# Design review: a minibinder for pyrimidine 5'-nucleotidase

The target is pyrimidine 5'-nucleotidase.

Target sequence: MAELIDKYFAKHLDLPWEEAVRLHKEYYTSYGLAIEGLVRHHQINPLEYNAEVDDALPLQDIIKPDPELRNLLEGIDKSKVKIWLFTNAYVTHAKRVVRLLGIEDLFDGLTYCDYSQIPLICKPHPDMYTKAMREAGVSDVEDCYFVGM

Starting binder: GKLRAVIYFGGKVREIEVDADDDVDDAEMTLKVLIKLLRVAKEIINSSPSTNPVLIIDMDFYF

Predicted starting complex, target first:
């Protein structure tokens, strides 16, 4: 993924490779993801970016079904919690990943970065966290488990 | 380096560190950390006397 993003920067902004890598890193550092910088400073269409970068990945050759992960999620007591995916990915990429992992049916829903909307609302923007809690039906942060890196 | 993952619930935090393996790609490493994190979360949830409405799994897909 990172190399495809660097190629996108080099191609679409007409940059030398080292400048594409630097600018990609600068936007990731400044905004939390590269597409935010591309939208803000270069008027890039987020849906066209997603088609050329995320959707262009050969994920069928990279991602295999993960029985250990599936068994683990199945072992969570769903009478106590519903399971919600929270991601900066666009919906097509996120669904494709969890489908290839063999776990899509175990999620009760997902909150994703909507690439059809400008300005983008994504992590770490506070509105992205508000969106996730609203969509998942969380009225009090004390009433949820949040797991992540 | 090291990767850090967290579980938040009820105002408490639990951290898990995993050594990064340079011979394993980022996607495989992300899944290994996620599995370790979810094992801990499963034990907490399943043994909890109270019901919490949502488990939010914060995951970005870098490959």

All structures and binding effects described here are predicted by computation, and none has been measured in a laboratory.

## 1. I57V

The binder with I57V is predicted to bind about as avidly as the starting sequence, which remains the working design. Valine keeps this strand position's backbone hydrogen bonds to target Trp84 and Phe86 and its packing against Phe107 and Val147, but no longer reaches Ile83. A slightly smaller branched hydrophobe appears sufficient.

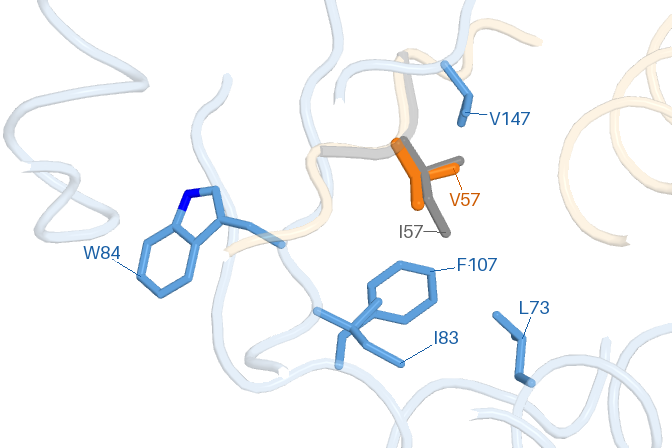
I57V, with the old side chain in gray, the new one in orange, and target residues including Ile83, Phe107 and Val147 in blue. Only one of the repeated predictions is pictured each time, with dashes for its possible hydrogen bonds; some don't hold up in repeat predictions, and the text doesn't count them.

## 2. A5G

Predicted binding goes up with A5G, and the mutation enters the working design. Ala5, on the binder's first strand, rests against target Met149, whereas glycine only grazes Gly148 and Met149. Elsewhere, binder Leu38 gains contact with target Val147 as binder Leu55 loses it. Removing the methyl group may let the interface settle differently, though the contacts offer no clear explanation.

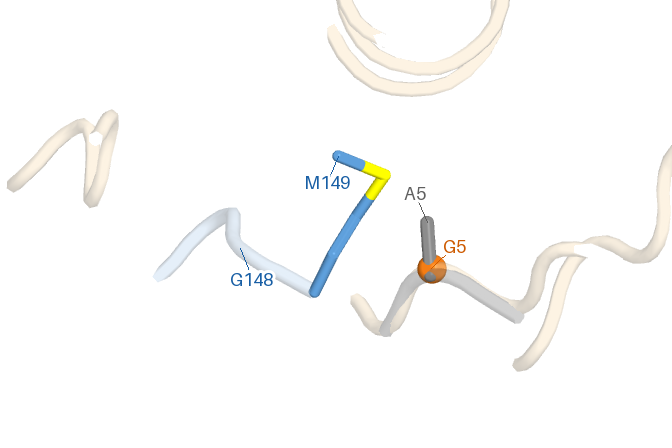
A5G beside target Gly148 and Met149.

## 3. Y8A+V33I

The computed effect of Y8A+V33I on binding is a reduction from the working design, so neither mutation is kept. Binder Ala8 preserves the strand's backbone hydrogen bond to target Phe146, and helix position 33 still touches target Met149. Alanine's weaker preference for strands could matter, but these unchanged contacts single out neither mutation.

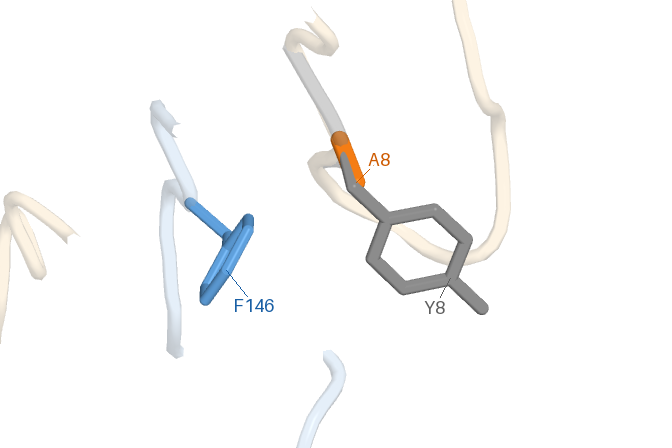
Y8A beside target Phe146.

## 4. P53M+D58V

P53M+D58V is predicted to be affinity-neutral, and the working design stands. At the start of the binder's third strand, Met53 adds a backbone hydrogen bond to target Lys80 and packing against Tyr145. At the other end, binder Val58 gives up aspartate's salt bridge to target Lys123 and its contacts with Phe86 and Phe146. A gain may offset a loss, or both may be small.

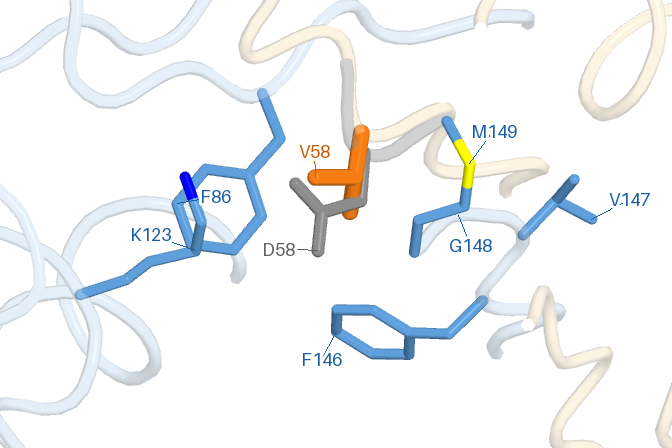
D58V among target Phe86, Lys123, Phe146, Val147 and Gly148.

## 5. L31E+R39M

There is reason to expect that L31E+R39M makes binding weaker, and the pair is dropped. On the binder's helix, Glu31 loses leucine's contact with target Leu101 and brings a negative charge near Asp66. Binder Met39 still lies against target Leu72 but cannot form arginine's salt bridge to Glu68. Both changes plausibly make the helix a poorer match for this acidic patch.

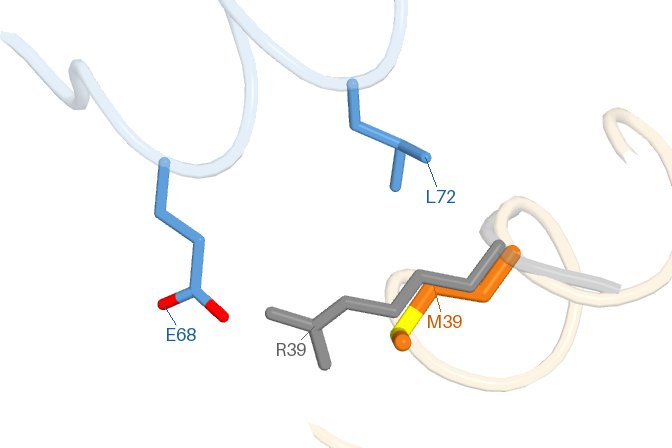
R39M beside target Glu68 and Leu72.

## 6. G10P

The binder with G10P is expected to bind less avidly than the working design, so glycine stays. Either residue in this binder loop makes only glancing contact with target Glu142 and Cys144. The local contacts do not explain the loss; proline may restrict a turn that needs glycine's backbone freedom.

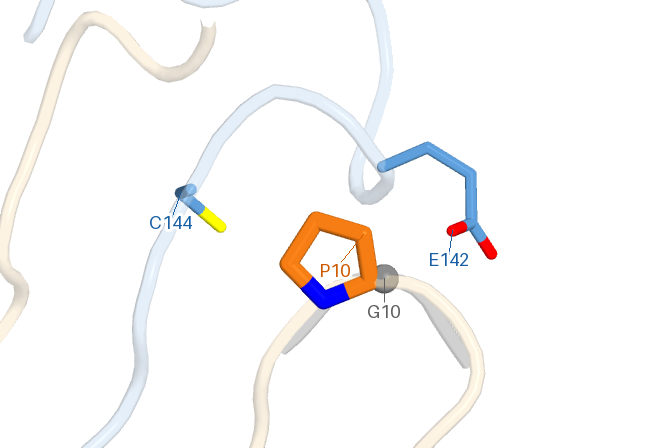
G10P near target Glu142 and Cys144.

## 7. Y8P

With Y8P, predicted binding goes down sharply, and the mutation is discarded. Binder Tyr8 pairs through its backbone with target Phe146. Proline touches that residue but loses the hydrogen bond. Because proline has no amide hydrogen and fits poorly within a strand, disrupted pairing is the likely cause.

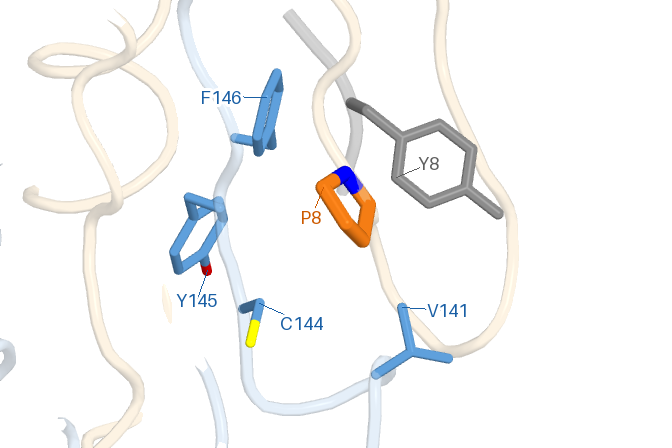
Y8P beside target Cys144, Tyr145 and Phe146.

## 8. F9T+L38Y

The modelled effect of F9T+L38Y on binding is a large reduction, leaving the working design unchanged. Binder Thr9 still meets target Tyr145, though without an aromatic ring. On the binder's helix, Tyr38 keeps leucine's contacts with target Leu72 and Val147 and adds Leu69 and Leu73, while binder Ile35 loses target Leu69. Crowding by tyrosine or thinner packing at position 9 could be responsible.

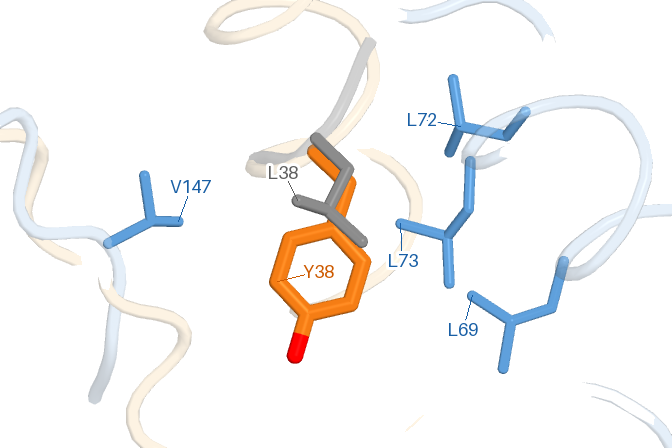
L38Y among target Leu69, Leu72, Leu73 and Val147.

## 9. D58Y+F61Q

D58Y+F61Q is predicted to be affinity-reducing and is not carried forward. Binder Tyr58 packs against target Phe86 and Phe146 but forfeits the salt bridge to Lys123. In the binder's tail, Gln61 leaves phenylalanine's site around target Leu85, His93 and Val97 and touches Met149 instead. Binder Met59 also loses its backbone hydrogen bonds, suggesting that the pair unsettles this whole segment.

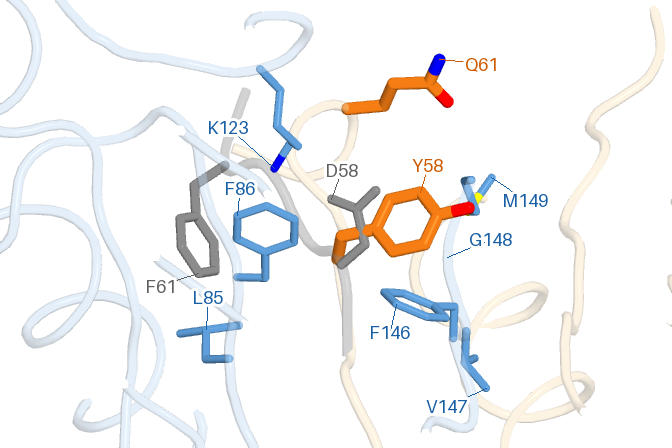
D58Y+F61Q with target Leu85, Phe86, Lys123, Phe146 and Met149.

## 10. D60S

D60S can be expected to make binding weaker, so the working design keeps aspartate. Binder Asp60, just beyond the third strand, forms hydrogen bonds with target Thr87 and the Asn88 backbone and a salt bridge with Lys123. Serine retains the Asn88 bond, loses the Thr87 bond and offers Lys123 only an uncharged hydrogen bond. This polar site seems to favor a carboxylate's charge and reach.

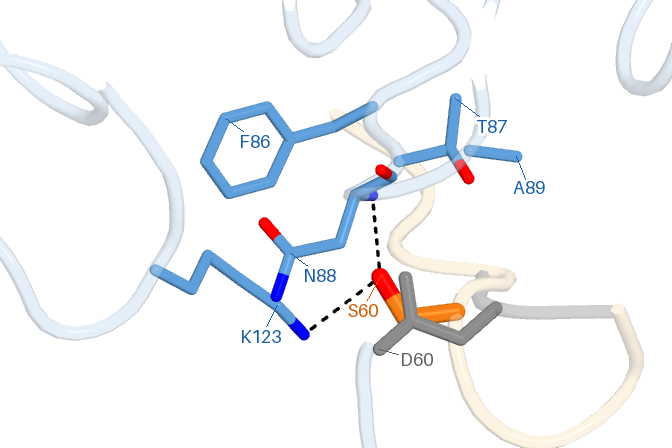
D60S beside target Thr87, Asn88 and Lys123.

## 11. I35Y

The binder with I35Y is predicted to bind less avidly than the working design and is set aside. Ile35, on the binder's helix, sits against target Glu68, Leu69 and Leu72. Tyrosine gains a hydrogen bond to target Asp66 but loses Leu72, and binder Leu38 parts from target Val147. The new polar contact apparently does not repay the lost hydrophobic packing.

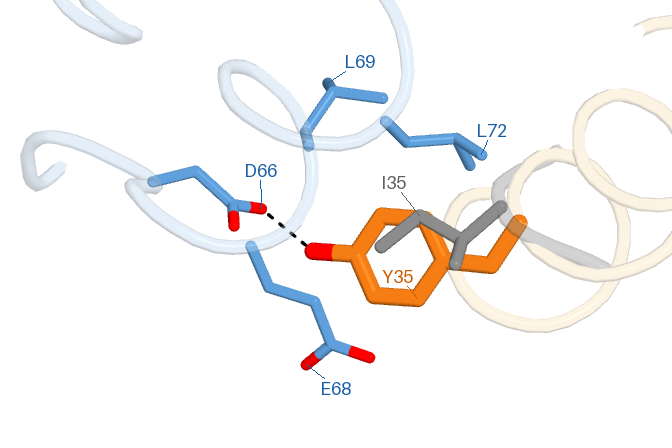
I35Y with target Asp66, Glu68, Leu69 and Leu72.

## 12. I57Q

Computed binding goes down with I57Q, and isoleucine is retained. Binder Gln57 preserves the strand pairing with target Trp84 and Phe86 and adds a hydrogen bond to the Val147 backbone, while losing Ile83. Valine also loses Ile83 without a penalty, so the likelier cost is placing a polar amide among hydrophobic side chains.

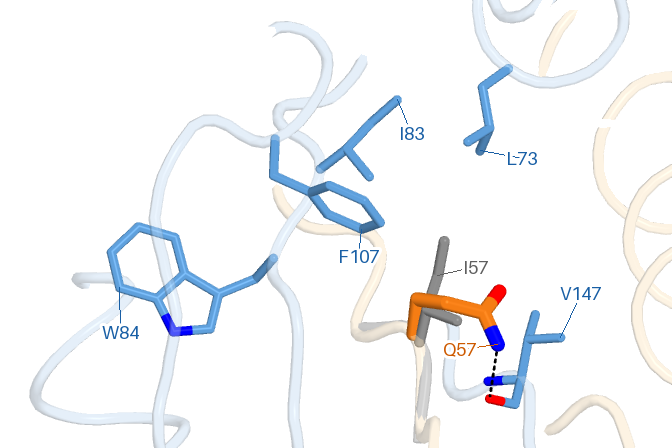
I57Q among target Leu73, Ile83, Phe107 and Val147.

## 13. R4K+V6I

The predicted effect of R4K+V6I on binding is neutral, and neither mutation is adopted. Both are conservative changes in the binder's first strand. Lys4, like arginine, scarcely reaches target Met149. Binder Ile6 keeps the backbone hydrogen bond to target Gly148 and adds contact with Phe146, to no evident benefit.

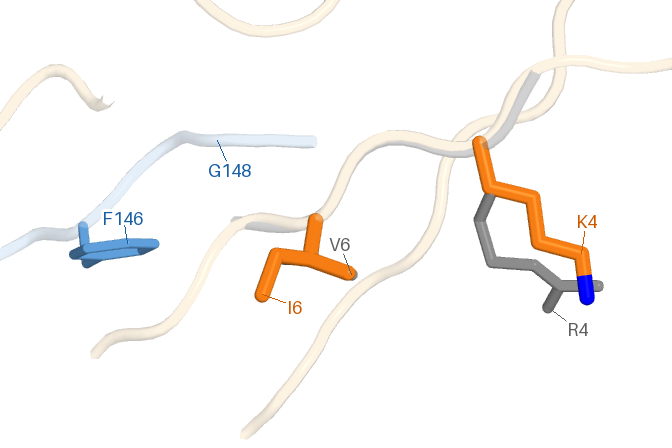
R4K+V6I near target Phe146 and Gly148.

## 14. I35L+L55K

I35L+L55K is computed to be strongly affinity-reducing, and the pair is dropped. Binder Leu35 loses contact with target Leu72, as tyrosine does at that position. In the binder's third strand, Lys55 keeps leucine's backbone bonds and its contacts with target Val81 and Tyr145, and adds Ile76. Burying a charge in these largely nonpolar surroundings is probably costly, although its share of the loss is not isolated.

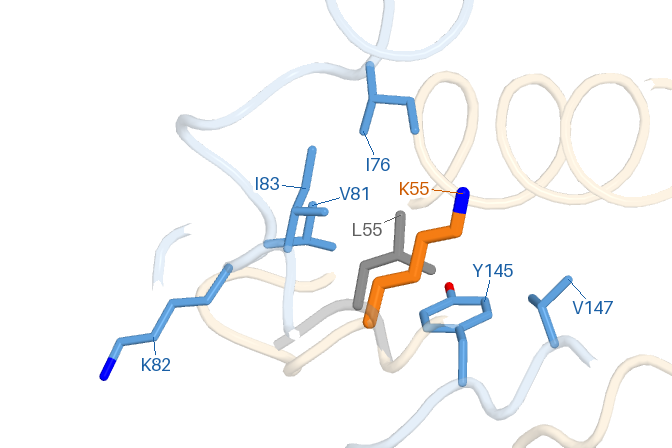
L55K among target Ile76, Val81, Ile83 and Tyr145.

## 15. L31Y

There is reason to expect that L31Y makes binding neither stronger nor weaker, so leucine stays. Binder Tyr31 maintains the contact with target Leu101, reaches Leu69 and forms a hydrogen bond with Asp66, while binder Ile35 loses target Glu68. This helix position seems to have room for a larger uncharged residue without rewarding it.

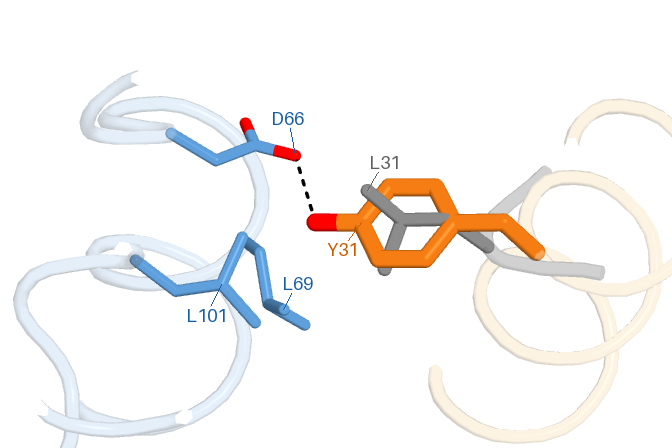
L31Y beside target Asp66, Leu69 and Leu101.

## 16. G5F+M59H

The binder with G5F+M59H is expected to bind far less avidly than the working design and is discarded. Binder Phe5 puts bulk against target Met149, where glycine is already preferred to alanine. Binder His59 keeps its backbone bonds to target Phe86 and Thr87, but its tail neighbors Asp60 and Phe61 lose their respective hydrogen bond and packing with target Thr87. Either crowding at position 5 or a shifted tail could contribute.

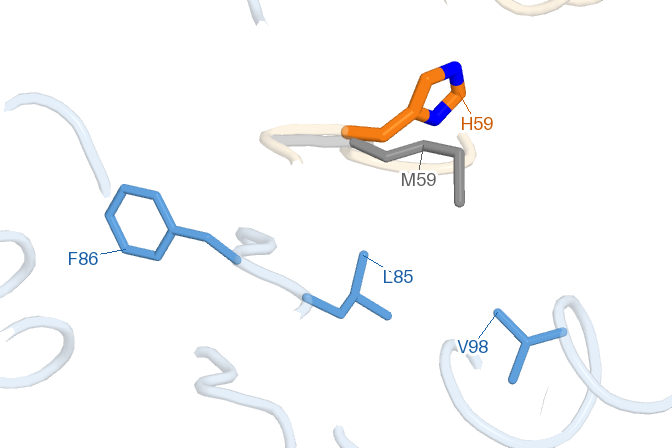
M59H near target Leu85, Phe86 and Val98.

## 17. L37F+D58G

Predicted binding falls steeply with L37F+D58G, and the working design stands. On the binder's helix, Phe37 keeps target Val147 and adds Met149. Binder Gly58 retains its backbone bond to target Val147 but loses the Lys123 salt bridge and packing with Phe86 and Phe146. The valine design loses those too and holds level, so a more flexible strand, phenylalanine's bulk or the absence of P53M may make the difference.

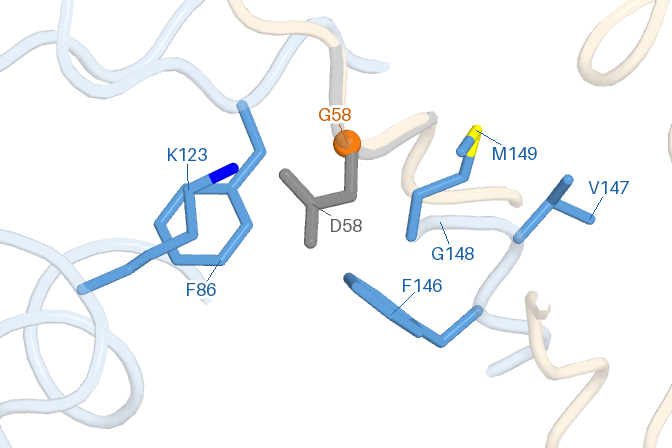
D58G with target Phe86, Lys123, Phe146 and Val147.

## 18. P53K+F63V

The predicted effect of P53K+F63V on binding is an improvement, and both mutations join the working design. Binder Lys53 keeps proline's contacts and adds backbone pairing with target Lys80, a hydrogen bond to the Glu142 backbone and packing against Tyr145. At the binder's terminus, Val63 leaves phenylalanine's site by target Met1, Leu59 and Val97 for Asn88 and Ala89, and binder Phe61 shifts as well.

Longer strand pairing may help, but methionine at position 53 also provides it in a neutral design. The gain cannot be assigned to either mutation alone.

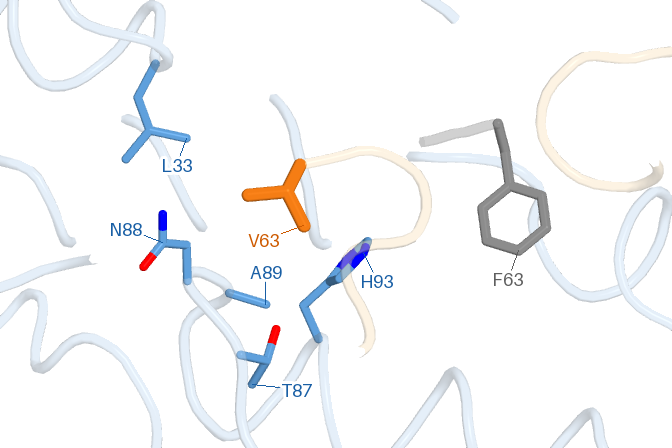
F63V near target Thr87, Asn88, Ala89 and His93, with the old binder superimposed on the new pose.

## The resulting binder

The best design overall carries A5G+P53K+F63V. It is predicted to bind far better than the starting binder, and its interface is modelled with confidence.

Final sequence: GKLRGVIYFGGKVREIEVDADDDVDDAEMTLKVLIKLLRVAKEIINSSPSTNKVLIIDMDFYV

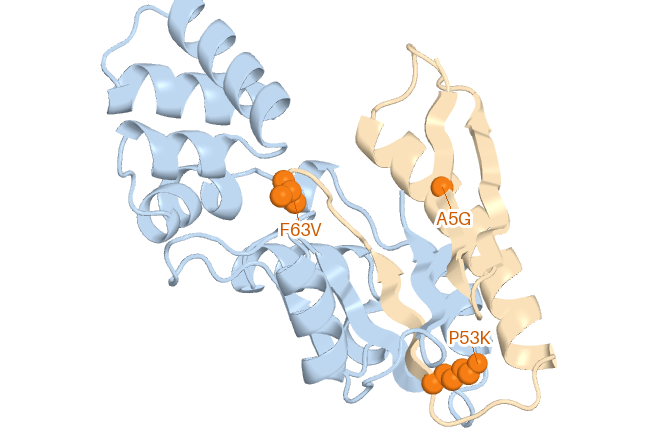
The final complex, with the target in pale blue, the binder in pale orange and side chains that differ from the start as orange spheres.

## What this target wants from a binder

The predictions favor a binder that pairs with the target's strands. Binder residues 53 to 59 run between the target's Lys80 to Phe86 and Asp143 to Val147 segments, while binder Val6 and Tyr8 pair with target Gly148 and Phe146. Proline is disfavored at binder position 8 and in the loop at 10. Glycine is the preferred residue of those tried at position 5.

Hydrophobic side chains of moderate size suit the core. Binder position 57 takes isoleucine or valine over glutamine, and position 35 prefers isoleucine to tyrosine. Paired mutations suggest, less firmly, keeping binder Phe9, Leu37, Leu38, Leu55, Met59 and Phe61. Extra contacts from a larger residue are no assurance of better predicted binding.

Charge is favored where it has a partner. The clearest case is binder Asp60 beside target Lys123. Binder Asp58 and Arg39 also form salt bridges, to target Lys123 and Glu68 respectively, though neither is tested alone. Lysine at binder position 53 and valine at 63 are favored as a pair. The predictions argue against polar side chains in the nonpolar core and, more tentatively, against an acidic residue facing target Asp66.